The target was a DUF3303 domain-containing protein from Paenibacillaceae, possibly represented here by a single domain.

Target sequence: MSTIRGALHCCHGVFTKEQRVVYKNIWEELKTRRLDITELETGYQYHFPGDSETLRLVNEWVSMERKCCPFLTFTVIANNEDEPVLLQLTGNEEAKAFLRTDIESNIGMIINQS

Its site combined an N-terminal loop running through L8, H9 and H12, the basic helix residues K17 and R20, and a largely hydrophobic patch around P70, F71 and F98, bordered by E94 and D102. The binder, an 85-residue miniprotein, met this surface mainly with its β-strands.

Starting binder sequence: MKKIVKFLREVAKENPDMRLNVYPGAVLLQLGGRMIYISLWEDDDDKLYYRIFFNGRFYYVDENDPRVIALVDKLVKRMKELVAQ

Predicted complex (target, then binder):
């Protein structure tokens, strides 16, 4: 098996090259806005600022990401703008394991594992 | 992706308790609450890889690696073993 040397960005076959750029830009912007990731019983919850632009980005990301991860359920919780937007990614135990592994891989910069 | 899908279609035909779903650029094989999920990914240099998820682990395989079907076959056999336990 080859070892990956560069960062992986997006699922190639789901999107055109132009769409993959849009997806990457949205995901990178969401990562800069992300406040926290907390564990749920059946998945993980991302916390984002509650402003309207952030909610728009979350919804756009969900519309694209659900094409790549058909075994996940996506729940967006939007209260008033003073409260965080919450994005829950949930599924069965294998889906949760996928999420944990994917989160650890995407953060990529967690160097001290023990 | 075409070779992996062809292989997994034969696997699913021989194993009626498995569920196979084919998507653009991805394939999902499920058995007894376990899954093998394979997607086509692109790195910083536009090089293509299969990202394979199984049993809490990602395997990354160069798109052109001739060993990819052998790996997937091993994972299918392992999945069957784990479910049978």
């Amino acid at each position: 098996m080859s070892t990956i040397r560069g960062a992986l960005h997006c699922c190639h076959g789901v999107f055109t090259k132009e769409q993959r750029v849009v997806y990457k830009n949205i995901w990178e912007e969401l990562k800069t806005r992300r406040l926290d990731i907390t564990e749920l019983e059946t998945g993980y919850q991302y916390h984002f600022p509650g402003d309207s632009e952030t909610l728009r980005l979350v919804n756009e990301w969900v519309s694209m990401e659900r094409k790549c991860c058909p075994f996940l359920t996506f729940t967006v919780i939007a209260n008033n703008e003073d409260e965080p937007v919450l994005l829950q990614l949930t599924g069965n135990e294998e889906a949760k394991a996928f999420l944990r592994t994917d989160i650890e891989s995407n953060i990529g910069m967690i160097i001290n594992q023990s | 992706m075409k070779k992996i899908v062809k292989f997994l279609r034969e696997v699913a035909k021989e194993n009626p308790d498995m569920r196979l779903n084919v998507y653009p650029g991805a394939v999902l094989l499920q058995l007894g609450g376990r899954m093998i999920y394979i997607s086509l990914w692109e790195d910083d240099d536009d090089k293509l890889y299969y990202r394979i998820f199984f049993n809490g682990r990602f395997y990354y395989v160069d798109e052109n690696d001739p060993r990819v079907i052998a790996l997937v076959d091993k994972l299918v056999k392992r999945m069957k073993e784990l479910v049978a336990q």

All structures were computed, and every binding outcome was judged from those models rather than measured. Each variant was compared with its parent, the best design up to that point. Substitutions always refer to the binder.

## Variant 1: G33A, Y37I, R51I

Binder G33, in a loop, grazed target N92 and E94. Y37, on strand 3, lay against target F71 and hydrogen-bonded to the C68 backbone, while R51, on strand 4, touched F98 and paired with D102. The set was predicted to be neutral and was not kept. In a shifted pose, I37 contacted F71 and F98, but the hydrogen bond and salt bridge were gone. New packing elsewhere may have compensated.

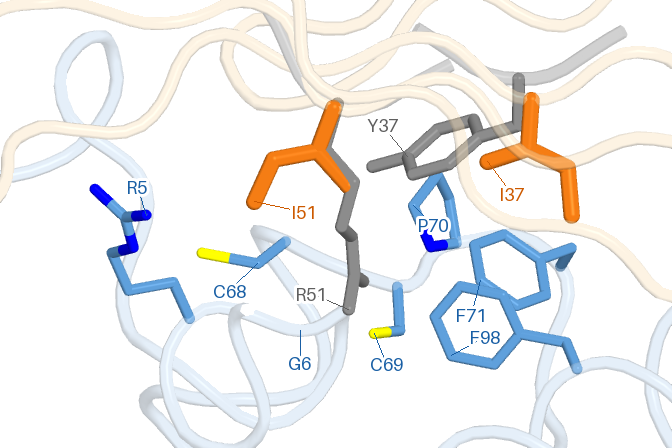
Y37I and R51I near target C68, F71 and F98, with old side chains gray, new ones orange and target residues blue. Only one of the repeated predictions is pictured each time, with dashes for its possible hydrogen bonds; the discussion ignores those that don't recur across predictions.

## Variant 2: R34N, F53L, L71F

Binder R34 brushed target E94, F53 on strand 4 rested on A97 and F98, and L71 in helix 2 touched M1. Predicted binding was far weaker, with no reliable placement of the binder. Losing an aromatic ring beside target F98 was a plausible cause, though F53L was not isolated.

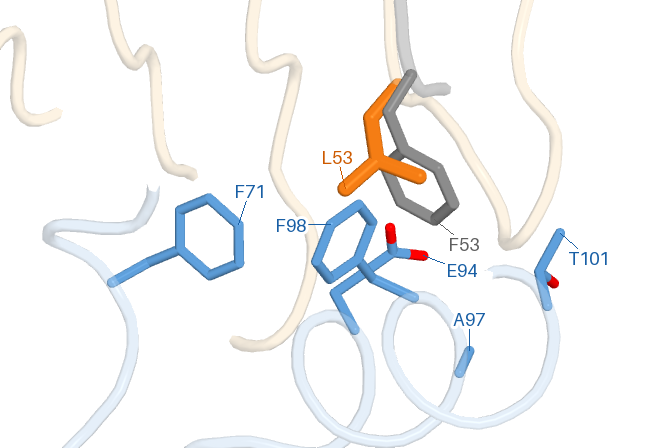
F53L near target E94, A97 and F98.

## Variant 3: W41M, Y49K

On strand 3, binder W41 covered target L8 and H9; on strand 4, Y49 contacted I4. Affinity was expected to stay about the same, and the parent remained. M41 kept both partners and reached C10, whereas K49 only skimmed L8. The target loop apparently did not require a large ring at binder position 41.

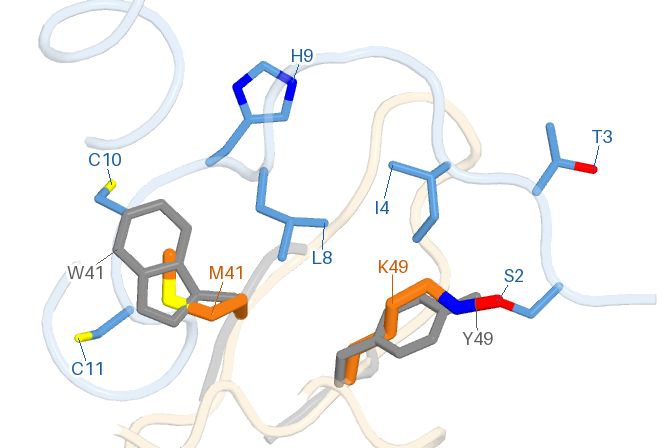
W41M and Y49K beside target I4, L8, H9 and C10.

## Variant 4: R34K, W41R, Y59V

Binder R34 lay at the edge of target E94, W41 sat on L8 and H9, and Y59 had no lasting contact. The variant came out level in the prediction and was set aside. K34 formed a salt bridge with E94, and R41 lay along L8 to C10, hydrogen-bonding to the L8 backbone. Arginine's long stem probably replaced some of the tryptophan's packing.

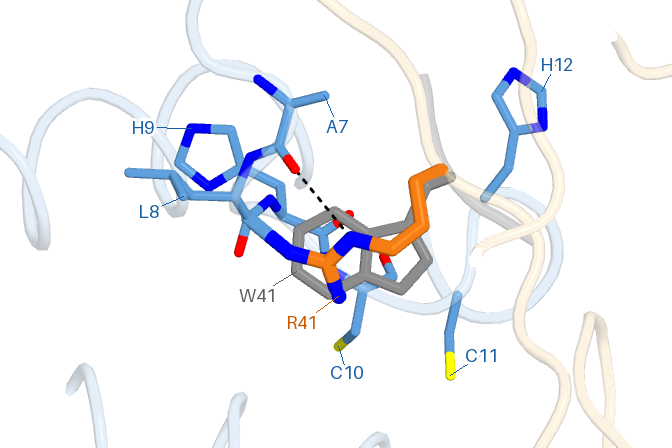
W41R alongside target L8, H9 and C10.

## Variant 5: M35N, L48F

Binder M35, on strand 3, nestled among target F71, E94 and F98, and L48, on strand 4, leaned on H12. These substitutions were predicted to impair binding severely, and no dependable complex emerged. A short, polar asparagine would suit the two phenylalanines poorly, although crowding by binder F48 could also have contributed.

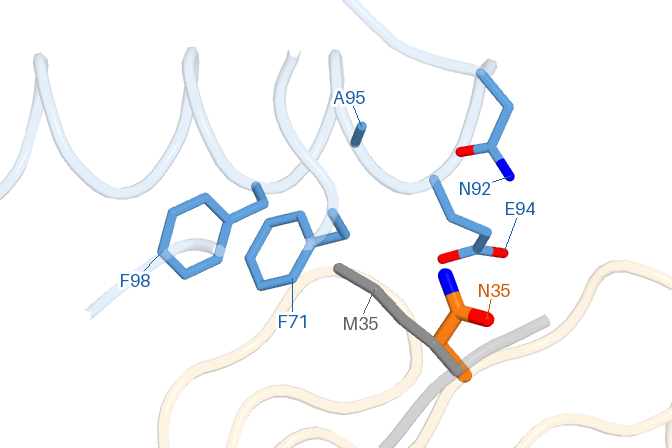
M35N among target F71, E94 and F98.

## Variant 6: R34N, E42I, L71F

Binder E42, on strand 3, made a backbone hydrogen bond with target H9 and a salt bridge with R20. R34 grazed E94, and L71 touched M1. This variant came out behind in the prediction. I42 still met R20 but made neither polar interaction, a likely cost; binder F71 left the target, and L48 lost H12. Because a pose survived R34N and L71F here, F53L became the stronger suspect in variant 2.

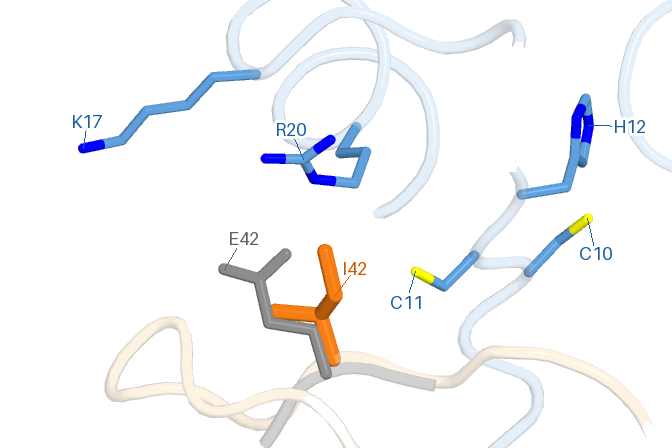
E42I near target H12, K17 and R20.

## Variant 7: G25S, M35N, D44M

The binder's loop residues G25 and D44 lightly touched target G13 and G6, A7 and H9, respectively, while M35 contacted F71, E94 and F98. The combination was expected to reduce affinity sharply, and the binder had no trustworthy position. This second collapse with M35N, among different companions, suggested that the aromatic patch needed a nonpolar partner there.

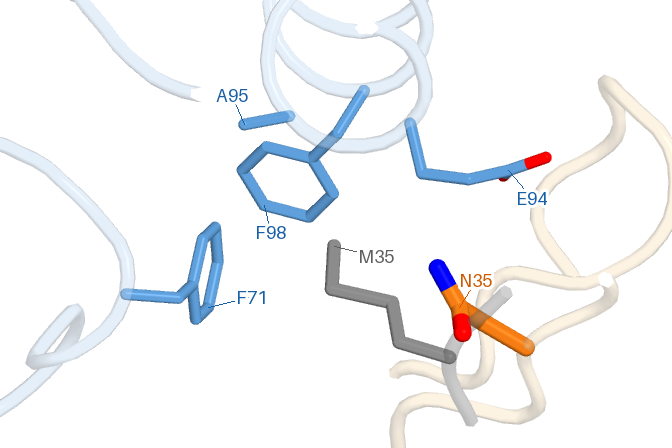
M35N beside target F71, E94, A95 and F98.

## Variant 8: A26V, W41M, N55A

Binder A26, on strand 2, had no consistent partner. W41 lay over target L8 and H9, and loop residue N55 just reached E94. Together the substitutions were predicted to improve binding, and the variant became the parent.

The pose shifted, with V26 contacting target C11, C68 and P70, and M41 contacting H9 and C11. Binder R34 also paired with E94, and Y37 reached F98. Valine plausibly filled nonpolar space that alanine had left empty, but its contribution was not separated from the others.

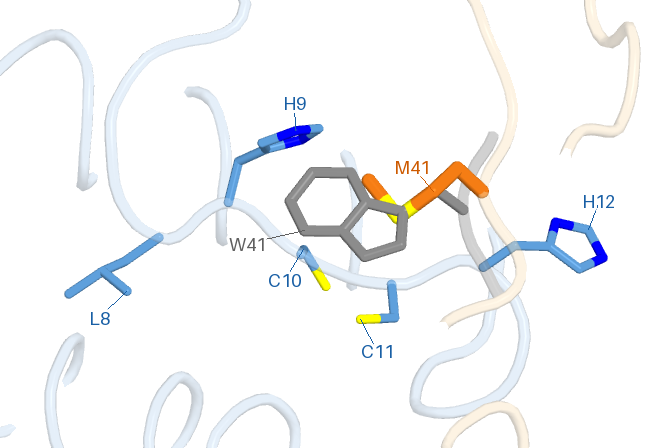
W41M beside target L8, H9 and C11.

## Variant 9: L40R, R67Y

Binder L40, on strand 3, touched target H12 and shared a backbone hydrogen bond with it; R67, in helix 2, made no sustained contact. Predicted binding was essentially unchanged, so the parent stood. R40 lost the packing but kept the hydrogen bond, suggesting that the backbone mattered more than the side chain here.

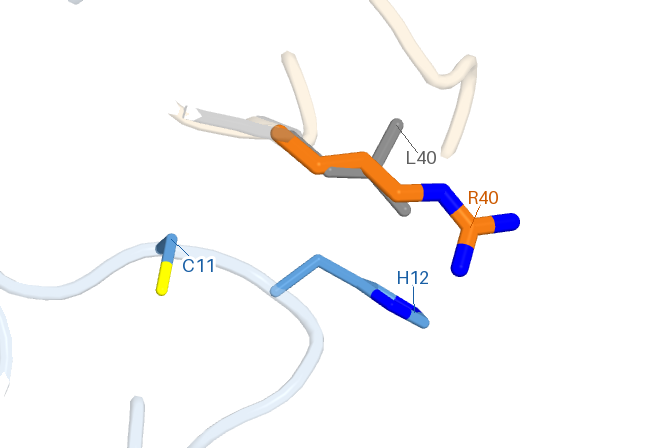
L40R near target C11 and H12.

## Variant 10: L40F, R57N

Binder L40 again started against target H12, while R57, on strand 5, had no regular partner. The pair was predicted to be neutral and was dropped. F40 preserved both the packing and the backbone bond, and binder D62 gained a salt bridge with target R5. Tolerance of both arginine and phenylalanine implied a permissive position.

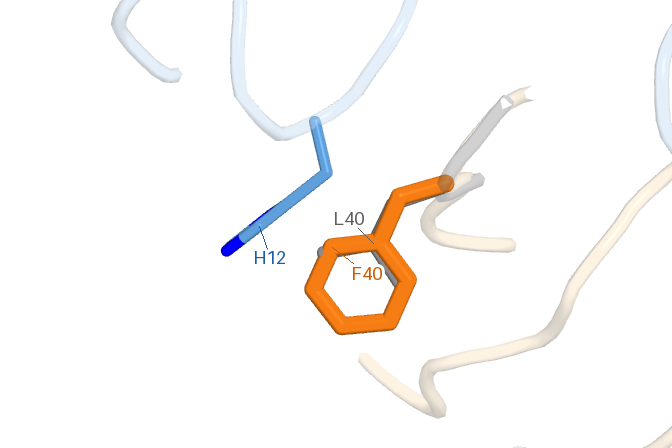
L40F next to target H12.

## Variant 11: V26L, A55N, Y60N

In the parent, binder V26 met target C11, C68 and P70, A55 skimmed E94, and Y60, on strand 5, touched M109. No real change in affinity was expected, and the parent was retained. L26 held C68 and P70, N55 hydrogen-bonded to E94 through a backbone contact, and N60 met R5. Either branched hydrophobe seemed to serve at position 26, and alanine seemed unnecessary at 55.

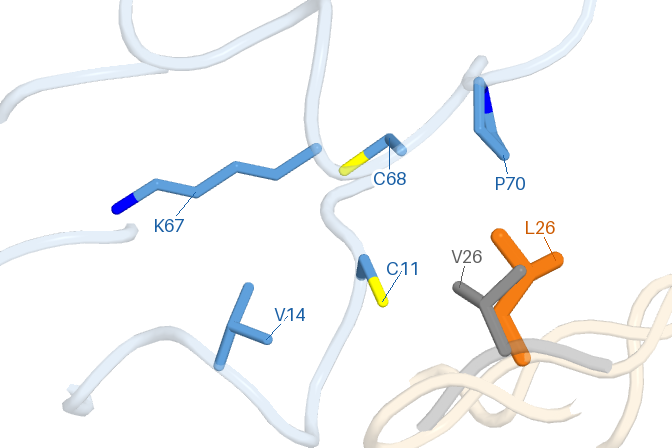
V26L near target C11, C68 and P70.

## Variant 12: R51K, F54L

Binder R51 hydrogen-bonded to target H9 and paired with D102, while F54, also on strand 4, made no steady contact. Predicted binding was stronger, and both substitutions were carried forward. K51 kept the salt bridge without the H9 bond, L54 brushed E94, and binder F53 gained packing against E94. A better seating of strand 4 was possible, but the contacts did not clearly explain the gain.

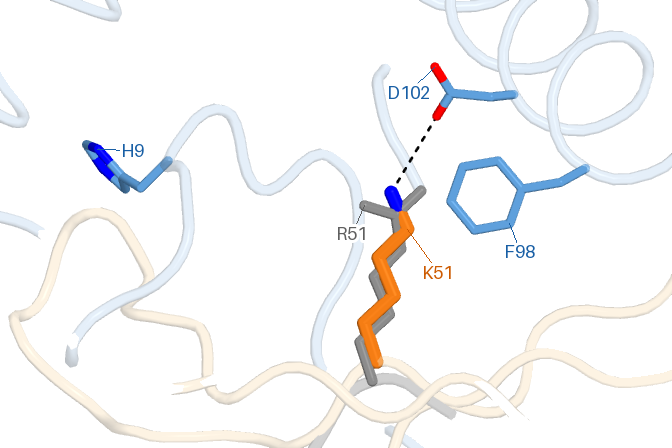
R51K near target H9, F98 and D102.

## Variant 13: P24A, D44N, D46N

Binder P24, in a loop, rested on target V14, and D44 and D46 formed salt bridges with K24 and K17, respectively. The variant tied with its parent in the prediction and was not adopted. A24 made only glancing contact, and neither asparagine engaged the target. These charge pairs probably contributed little, as is common for salt bridges exposed to water.

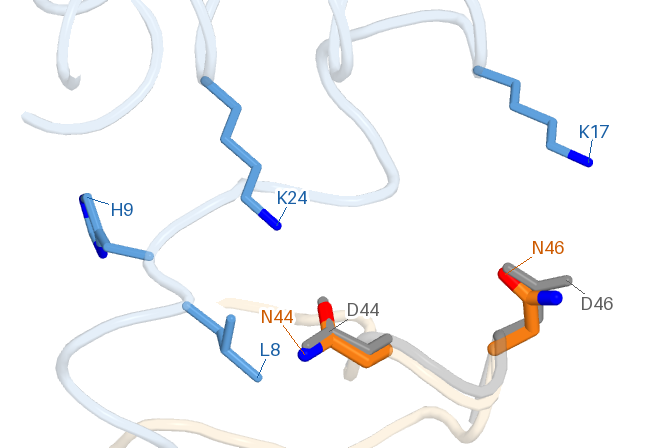
D44N and D46N near target K17 and K24.

## Variant 14: D46Q, Y49V, Y60L

Binder D46 paired with target K17, Y49 now only grazed I4 and A7, and Y60 had no persistent contact. The expected effect on affinity was negligible, leaving the parent in place. V49 and L60 both settled against L8, while Q46 gave up the salt bridge. Aliphatic side chains appeared acceptable beside the target's leucine, without a clear advantage.

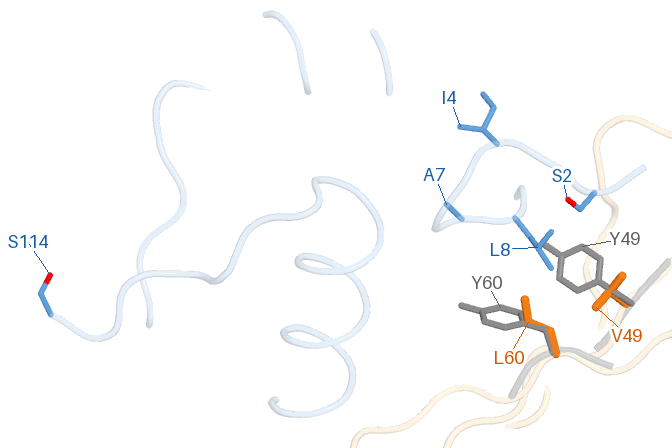
Y60L and Y49V near target I4, A7 and L8.

## Variant 15: Y37K, E42H, R67M

Binder Y37 lay against target F71 and F98 and hydrogen-bonded to the C68 backbone. E42 bonded to H12 and paired with R20, and R67 had no stable partner. The set was predicted to be strongly deleterious.

K37 retained the tyrosine's contacts, and H42 still bonded to H12, but the R20 salt bridge vanished. Binder V26 also lost P70, and D44 and D46 lost their salt bridges. Placing a charge in the aromatic patch, removing the acid beside R20, or both could have been responsible.

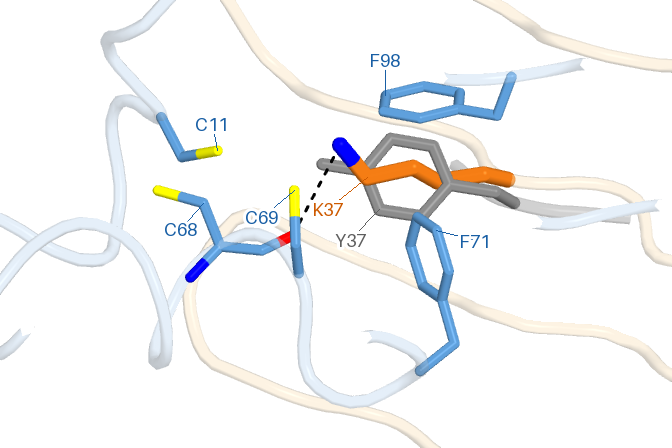
Y37K near target C68, F71 and F98.

## Variant 16: R34Y, F58M, D62P

Binder R34 formed a salt bridge with target E94. On strand 5, F58 contacted F98, T101 and D102, while D62 had no lasting partner. These substitutions were expected to enhance affinity, and all were kept.

Y34 lay against E94, M58 held F98 and T101, and P62 reached S2. New hydrogen bonds involving backbone linked binder G33 to N92, M35 to E94 and E42 to H9, although E42 lost its bond to H12. The gain may have reflected a closer fit along strand 3, and could not be assigned to one substitution.

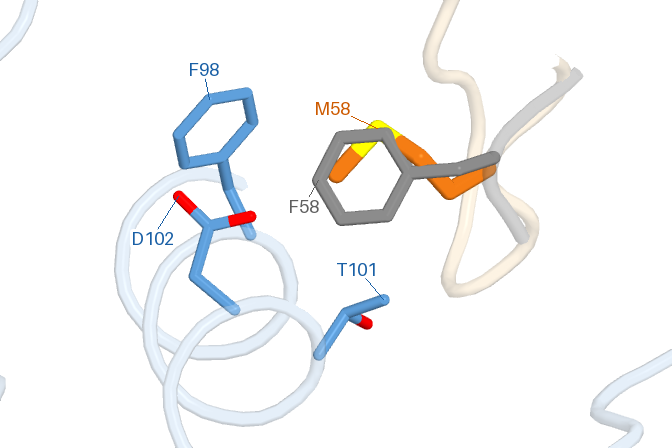
F58M beside target F98, T101 and D102.

## What the predictions favored

Variant 16 was the best design overall, combining A26V, R34Y, W41M, R51K, F54L, N55A, F58M and D62P. It came out far ahead of the start in the prediction, with a confidently modelled interface.

Final binder sequence: MKKIVKFLREVAKENPDMRLNVYPGVVLLQLGGYMIYISLMEDDDDKLYYKIFLAGRMYYVPENDPRVIALVDKLVKRMKELVAQ

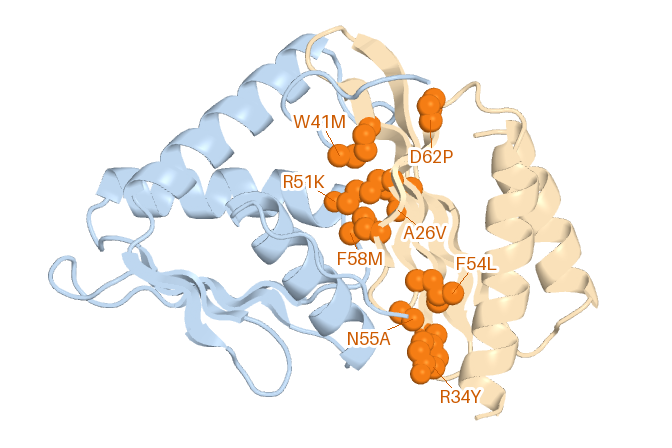
The whole final complex, with the target pale blue, the binder pale orange and side chains that differ from the start shown as orange spheres.

The predictions favored nonpolar coverage of target P70, F71 and F98: valine or leucine at binder position 26, methionine at 35, tyrosine or isoleucine at 37, phenylalanine at 53 and methionine at 58. They also favored backbone pairing of binder residues 40 and 42 with the target's H9 to H12 segment, and a glutamate at 42 facing R20. Lysine at 51 suited target D102, although that salt bridge was not indispensable. Positions 40, 41 and 49 accepted varied side chains, and the acids at 44 and 46 appeared optional.

The changes to avoid, each seen only alongside other substitutions, were asparagine at 35, lysine at 37, leucine at 53 and loss of the acid at 42.